Side-chain replacements in a nanobody designed against a histidine phosphotransferase

The target was a histidine phosphotransferase from Betaproteobacteria.

Target sequence: MPHRSSKFKHFSPKAMLEDLMDSPEVVQNVLTYFISWQDDVAKELLSAADPADTLRLQRIAHSLRGTLAQLHADTGAQLASALELTCKQAATVPPSLPNDLHAELVAVANEANLYLQASKH

Starting nanobody, numbered sequentially along the chain: QVQLQESGGGLVQPGGSLRLSCAASGSISGMLEVGWYRQAPGKQREQVATIQRDGTTNYADSVKGRFTISRDNAKNTVYLQMNSLKPEDTAVYYCNAMNEKSKYGLSVSWGQGTQVTVSS

Modelled complex:
């Protein structure tokens, strides 16, 4: 059987379990809340990127970095951190950065849904 | 960051009762979910009872009808009333809170636990 970490590429349910005291129900609750607002944050991210609203992008990126780190969604957390830093430095935000973060959020949400479906059986 | 402090554990005979308390360092009225979990040696930490922001409660099948979760928002405290206790209820009981720190920011807090022992 493949290792659990190799099955999920965009976040780590194994690492979440370790952080959340080996409680499967708490992991499921965190993922359920993430999924419940992920579509809204993804739309808000793209809305804040064109035309660029640097303060709004900074606030979104800050919150997402923390939440994605809690999911052990390392690629997404790194993208959110890069976006947050770019906004703090008042640098021009390349359009690829919010677009890449948006795509990663969708990928994390898709894997979180797969995990939740598997947990019900 | 919210801190949680459990109390009320102890040694009790089968059929007895205990009331656990979980005091929060901040407001619990807006928290997404507060609940009680328990862990016996060598086992995963299992959900016992939860109460959501809107007051909806959930119970593990093994405790339905014997345990009641409640909260006092003015005291920032959540309670677990445990009646008709059985030896299989023996565990460390933990309080857990799930909260939104900001829009799109989730946080989870655990207490340090309180021991409940049901034995003759």
């Amino acid at each position: 059987m493949p290792h659990r970490s190799s099955k999920f590429k965009h976040f780590s349910p194994k690492a979440m379990l370790e952080d959340l005291m080996d409680s499967p129900e708490v992991v499921q609750n965190v993922l359920t809340y993430f999924i419940s607002w992920q579509d809204d944050v993804a739309k808000e991210l793209l809305s804040a990127a064109d035309p660029a609203d640097t303060l709004r992008l900074q606030r979104i990126a800050h919150s997402l970095r923390g939440t994605l780190a809690q999911l052990h969604a390392d690629t997404g957390a790194q993208l959110a951190s890069a976006l947050e830093l770019t906004c703090k430095q008042a640098a021009t935000v390349p359009p690829s950065l919010p677009n890449d973060l948006h795509a990663e959020l969708v990928a994390v949400a898709n894997e979180a849904n797969l995990y939740l479906q598997a947990s019900k059986h | 960051q919210v801190q949680l402090q459990e109390s009320g554990g102890g040694l009790v005979q089968p059929g007895g009762s205990l009331r656990l308390s979980c005091a929060a360092s901040g407001s619990i009225s807006g928290m997404l979910e507060v609940g009680w979990y328990r862990q016996a040696p060598g086992k995963q930490r299992e959900q016992v009872a939860t109460i959501q922001r809107d007051g909806t409660t959930n119970y593990a099948d093994s405790v339905k009808g014997r345990f009641t979760i409640s909260r006092d928002n003015a005291k920032n405290t959540v309670y677990l009333q445990m009646n008709s206790l059985k030896p299989e209820d023996t565990a460390v009981y933990y309080c857990n809170a799930m909260n939104e720190k900001s829009k799109y920011g989730l946080s989870v807090s655990w207490g340090q636990g309180t021991q409940v022992t049901v034995s003759s």

All structures and outcomes were predicted by computation, and none was measured in an experiment.

The first mutant carried G105L in CDR3, where the glycine had only grazed target S63 and T67. The resulting complex was predicted to be tighter than that of the starting design, and the mutant became the reference. The leucine packed against target G66, and binder Q44 gained a hydrogen bond to target D22, although polar links from CDR3 to target S63 and E44 were lost. A helical glycine leaves a shallow hollow, which the leucine may have covered.

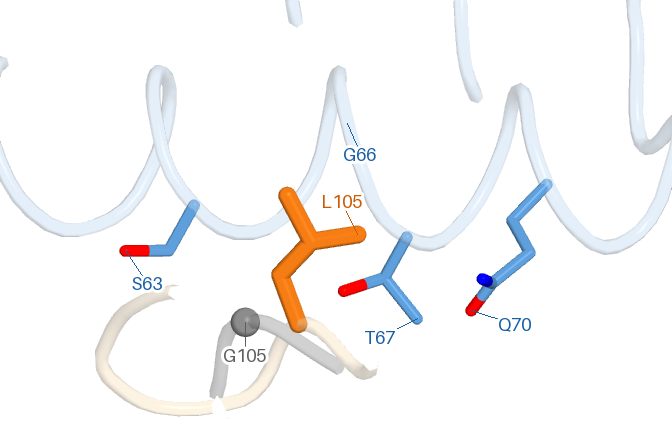
G105L beside target S63, G66, T67 and Q70, with the old side chain gray, the new one orange and target residues blue. Only one of the repeated predictions is pictured each time, with dashes for its possible hydrogen bonds; the text goes by what most predictions agree on, which may be fewer bonds.

E100N replaced a CDR3 glutamate that lay against target Y33 and hydrogen-bonded to it. Predicted affinity roughly matched that of the reference, which was retained. Asparagine kept the hydrogen bond without the packing, suggesting that the charge and length of glutamate contributed little.

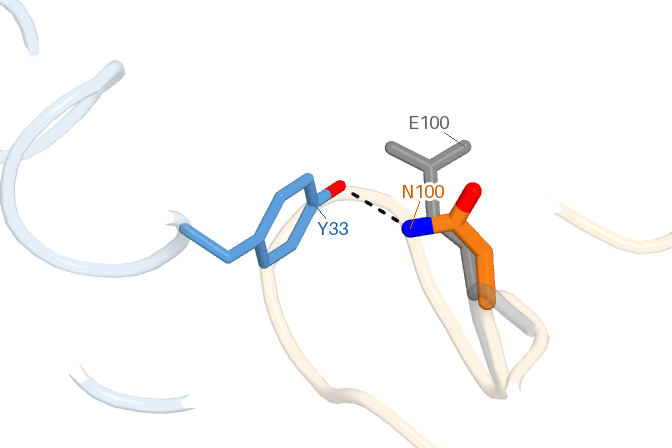
E100N beside target Y33.

Y104L+L106E+V108A altered CDR3. Y104 had contacted target W37, V41 and S63, L106 target V30 and Y33, and V108 target L20, while the backbone at 104 and 106 bonded to target T67 and Q70, respectively. Under these replacements, computed affinity fell steeply, and the mutant was dropped. It could not be placed reliably on the target, so its contacts were unknown. Shrinking hydrophobic side chains while bringing a carboxylate to a nonpolar surface was a plausible cause.

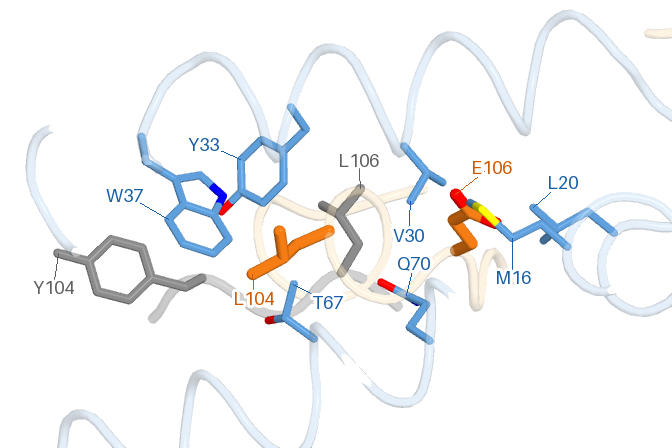
Y104L+L106E laid onto the reference pose, near target L20, V30, Y33, W37, T67 and Q70.

M98I changed a CDR3 methionine that rested on target N29. The modelled complex was tighter than the reference, and M98I was carried forward with G105L. Isoleucine reached target Y33 as well as N29, and binder E33 and the backbone of L32 formed hydrogen bonds to that tyrosine, while framework contacts with target D22 disappeared. The stiffer, branched side chain may have helped seat CDR1 and CDR3 around the ring.

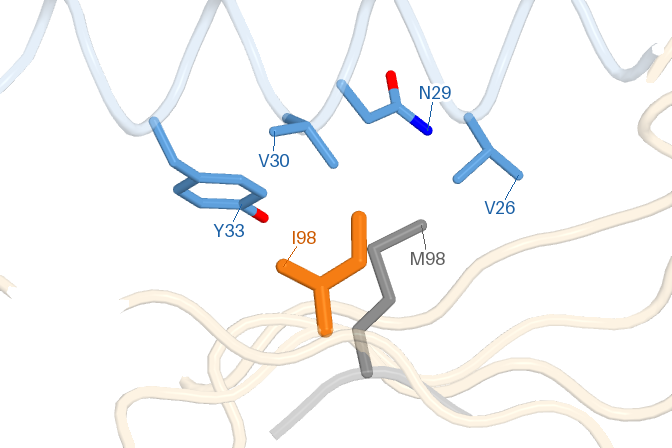
M98I among target V26, N29, V30 and Y33.

L32D+E33Y+L105F spanned CDR1 and CDR3. Binder L32 and E33 had both packed against and bonded to target Y33, E33 had also bonded to target N29, and L105 had covered target S63 and G66. Predicted affinity decreased greatly, and the reference stood. The aspartate still met target Y33, the new tyrosine engaged target N29 but left target Y33, and the phenylalanine kept the contacts of L105. Framework packing on target S23 and P24 was lost. A charge against the aromatic ring may have been costly, but no replacement was isolated.

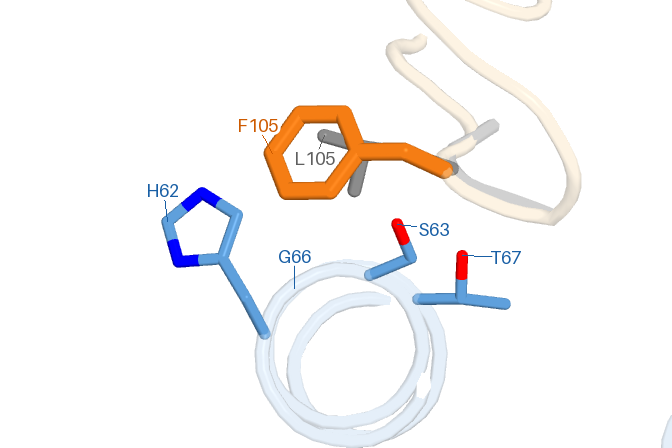
L105F beside target H62, S63, G66 and T67.

L106I exchanged a CDR3 leucine that sat among target Y33, F34, W37 and T67, with a backbone hydrogen bond to T67. Computed affinity scarcely moved, and leucine was kept. Isoleucine preserved the aromatic contacts and the backbone bond, giving up only the packing on T67. This hydrophobic patch apparently accepted either isomer.

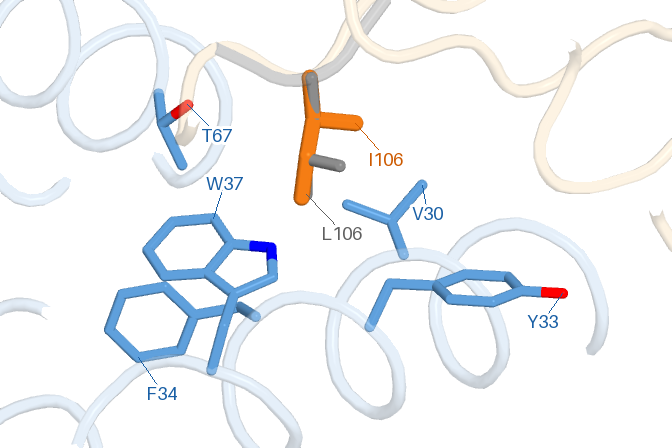
L106I among target V30, Y33, F34, W37 and T67.

E33Q removed the charge from the CDR1 glutamate that hydrogen-bonded to target N29 and Y33 and leaned on the tyrosine ring. The complex was predicted to be about as tight as the reference, which stayed in place. Glutamine retained the packing but neither bond, implying that those bonds brought little net benefit, perhaps because water could satisfy the same groups.

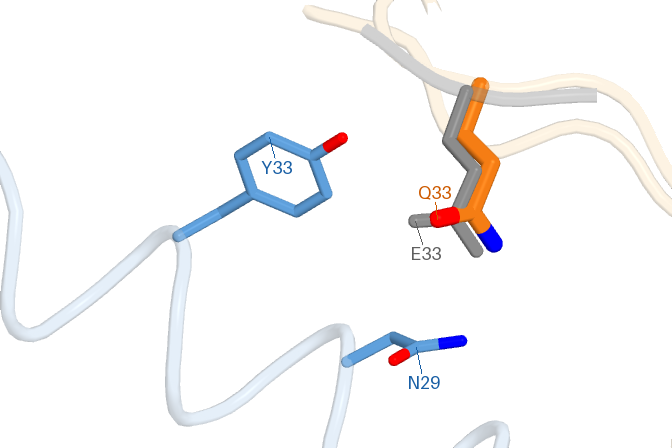
Binder E33Q beside target N29 and Y33.

E33H+L106M+S107L changed that glutamate again, together with the binder leucine on the target's aromatic patch and a CDR3 serine that brushed target Q70. Expected affinity was far below that of the reference, and the mutant was set aside. Histidine engaged target N29 but not Y33. Methionine gained target V30 and a backbone bond to Q70 but lost F34 and W37, and binder L107 remained peripheral. Framework contacts with target M21, P24 and N29 also vanished. Poorer coverage of the aromatic residues may explain the decline, though the individual effects could not be separated.

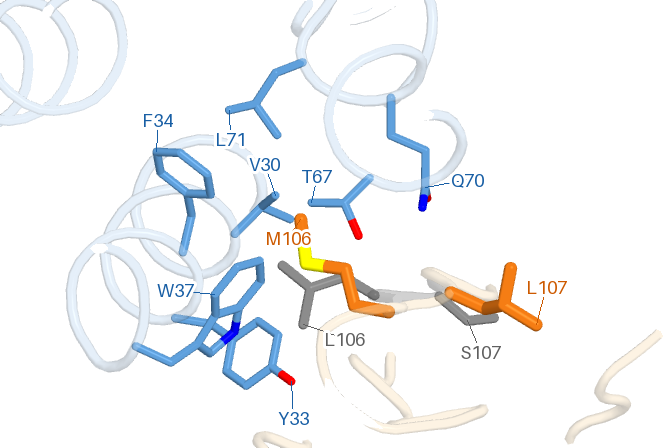
L106M+S107L near target V30, Y33, F34, W37, T67 and Q70.

I98V shortened the CDR3 isoleucine that lay on target N29 and Y33. Under this replacement, predicted affinity dropped sharply, so isoleucine remained. Valine made no persistent contact with the target. Binder E100 and L106 also lost their hold on target W37, and binder K103 its backbone bond to target S63. The extra carbon of isoleucine therefore seemed to support the placement of much of the loop.

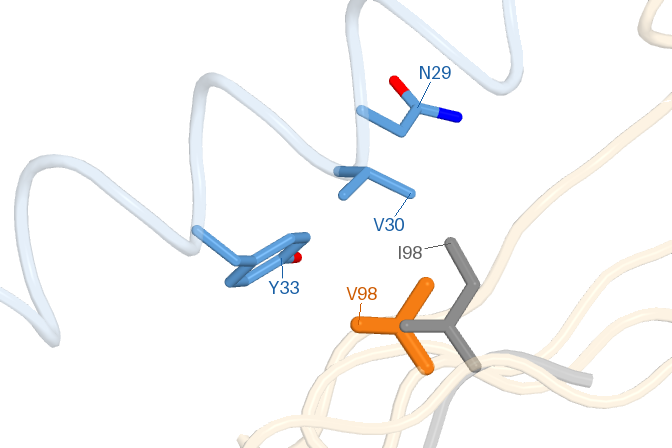
I98V beside target N29, V30 and Y33.

M31I+T56I+S102L made one replacement in each CDR. Binder M31 and T56 had no lasting contact with the target, and S102 only skimmed target S63. The computed complex was tighter, and the mutant became the reference, adding all three replacements to G105L and M98I. Neither new isoleucine steadily engaged the target, and L102 only lightly touched target H62 and S63. Hydrogen bonds from binder L32 to target Y33 and from binder E100 to target W37 were lost, as was L106 packing on target T67. The contacts did not explain the gain, and no single replacement could be credited.

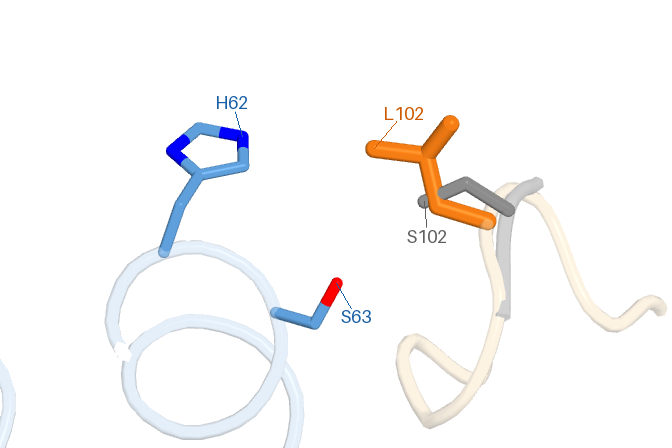
S102L beside target H62 and S63.

N96L+I98L+L105Y lay within CDR3, where N96 had marginal contact with target V26, I98 packed against target N29, V30 and Y33, and L105 covered target S63 and G66. Predicted affinity decreased, and the reference was kept. Yet L96 now packed against target V26, L98 kept the partners of isoleucine, and Y105 extended to target H62. Binder L106 regained packing on target T67, while binder W110 lost target S23. The contacts offered no clear reason for the decline, suggesting that broader contact need not mean a better fit.

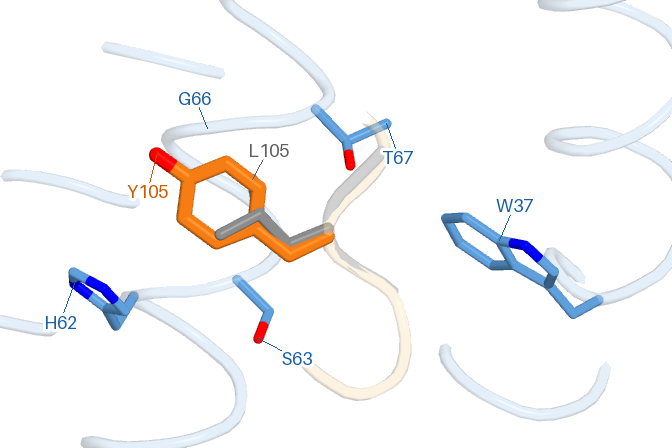
L105Y near target W37, H62, S63, G66 and T67.

E33Q was then made in the updated reference, where the glutamate still bonded to target N29 and Y33 and lay against the ring. Modelled affinity was essentially unmoved, and glutamate stayed. This time glutamine kept both the packing and the hydrogen bond with target Y33, losing only the bond to N29. In both backgrounds, the negative charge appeared dispensable.

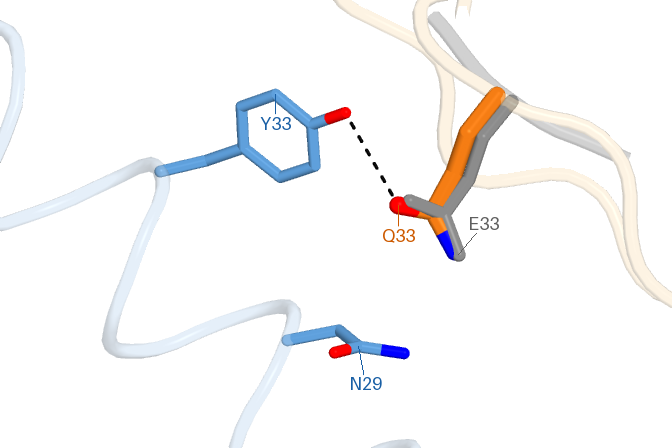
Binder E33Q with target N29 and Y33.

Y104L replaced the CDR3 tyrosine that packed against target W37 and V41, hydrogen-bonded to target E44, and bonded through its backbone to target T67. The complex was predicted to be much looser than the reference, and the replacement was rejected. Leucine kept the hydrophobic partners and the backbone bond but could not bond to E44, and binder L106 lost target F34. Hydrophobicity alone seemed insufficient at a site suited to a flat ring with a polar tip.

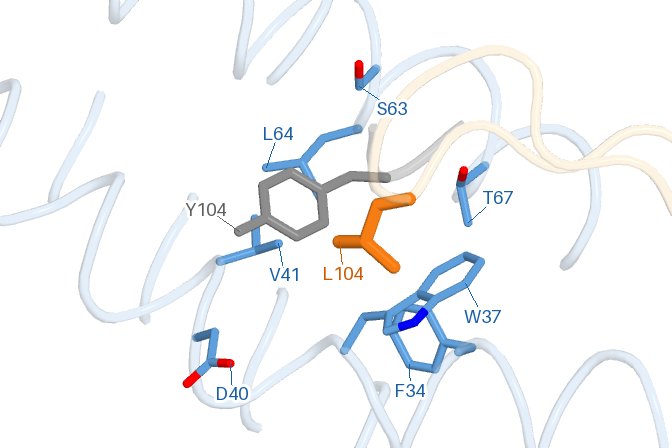
Y104L among target F34, W37, V41, S63 and T67.

L105V+S107A+V108L changed CDR3 at the leucine over target S63 and G66, the serine near target Q70, and the valine on target L20 and V26. Computed affinity decreased markedly, leaving the reference unchanged. V105 no longer reached G66, A107 stayed marginal, and L108 traded target V26 for V30. Binder L106, although unaltered, lost target F34 and W37 and its backbone bond to T67. Resizing its neighbors may have pulled it out of the aromatic patch.

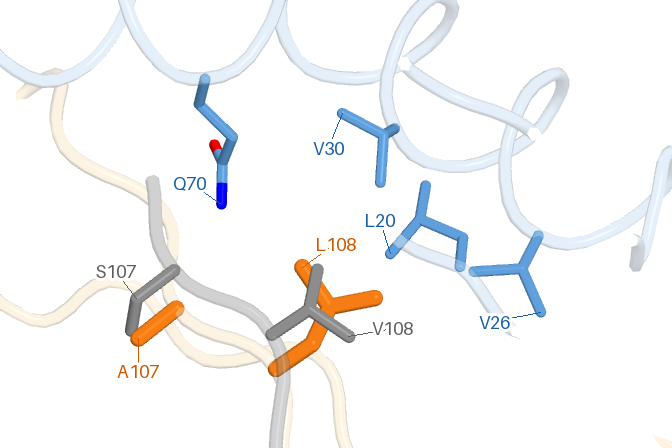
S107A+V108L near target L20, V26, V30 and Q70.

Y104K put a lysine in place of the tyrosine that spanned target W37, V41 and E44. Under this replacement, expected affinity moved far downward, and tyrosine was retained. Lysine made only glancing contact with target W37, S63 and T67 and formed no salt bridge to E44. Binder K103 lost its own salt bridge to that glutamate, and L106 lost target W37. A flexible, charged chain probably could not substitute for the ring on this largely nonpolar surface, even with an acid nearby.

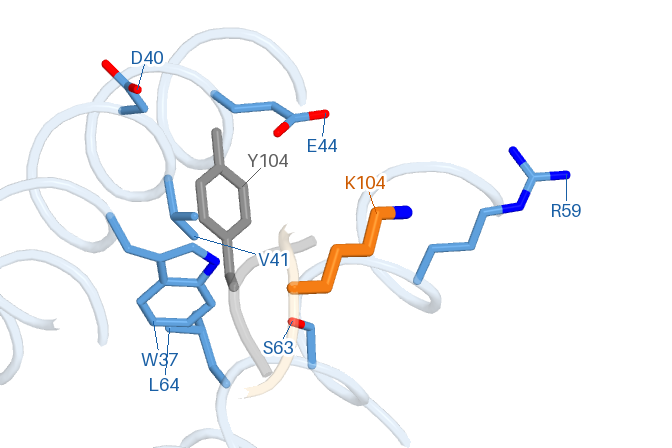
Y104K among target W37, D40, V41, E44 and S63.

I98V was repeated in the current reference, where the isoleucine lay against target N29, V30 and Y33. The complex was predicted to be looser, and isoleucine stayed. Valine still reached target Y33 but gave up N29 and V30. The penalty was smaller than in the earlier background, but both results suggested that valine was too short to span this face of the helix.

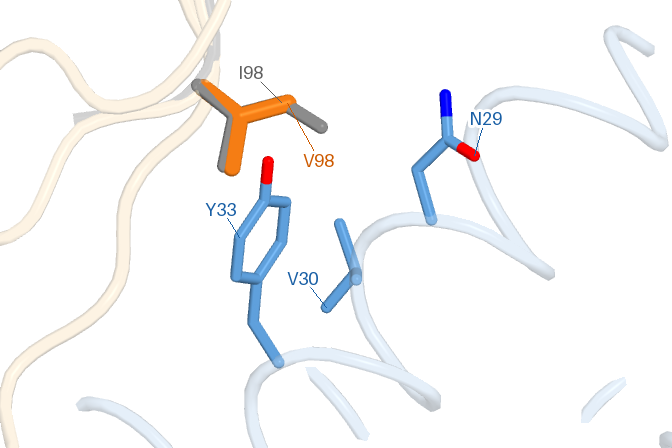
I98V with target N29, V30 and Y33.

L105Y+L106P+V108A altered the CDR3 residues that covered, respectively, target S63 and G66, target Y33, F34 and W37, and target L20 and V26. The L106 backbone had also bonded to target T67 and Q70. Modelled affinity was far lower than that of the reference, and the mutant was discarded. No dependable binding geometry emerged. Proline lacks an amide hydrogen and restricts the backbone, so it may have disrupted that bonding, while alanine offered less hydrophobic surface; neither effect was tested alone.

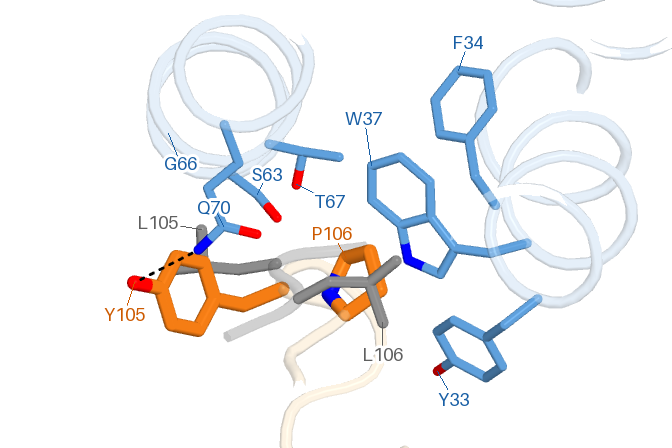
L105Y+L106P near target Y33, F34, W37, S63, G66, T67 and Q70.

The best design overall carried M31I+T56I+M98I+S102L+G105L. It was predicted to bind far better than the starting nanobody, and its interface was modelled with confidence.

Final sequence: QVQLQESGGGLVQPGGSLRLSCAASGSISGILEVGWYRQAPGKQREQVATIQRDGITNYADSVKGRFTISRDNAKNTVYLQMNSLKPEDTAVYYCNAINEKLKYLLSVSWGQGTQVTVSS

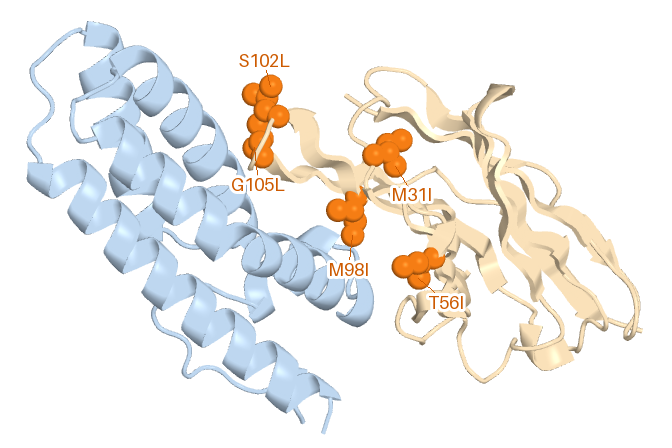
The final complex, with the target pale blue, the binder pale orange and side chains that differ from the start as orange spheres.

Against this target, the predictions favored a CDR3 that laid closely fitting nonpolar side chains on the helical surface. Binder position 104 preferred tyrosine, with its ring on target W37 and V41 and its hydroxyl near E44. Position 106 accepted leucine or isoleucine on target Y33, F34 and W37. Isoleucine at 98 outperformed methionine and valine along target N29, V30 and Y33, and leucine at 105 outperformed glycine over target G66. Backbone hydrogen bonds to target S63, T67 and Q70 and a salt bridge from binder K103 to target E44 accompanied this packing, while binder V108 and the framework covered target L20, M21 and V26. Polar side chains at binder positions 33 and 100 tolerated an amide in place of the acid.

The predictions argued against removing the ring at binder position 104 or shortening the side chain at 98. Glutamate, methionine or proline at 106, an aromatic residue or valine at 105, a resized side chain at 108, aspartate at 32 and a ring at 33 all appeared in poorer mutants, but only alongside other replacements, so their individual costs remained uncertain.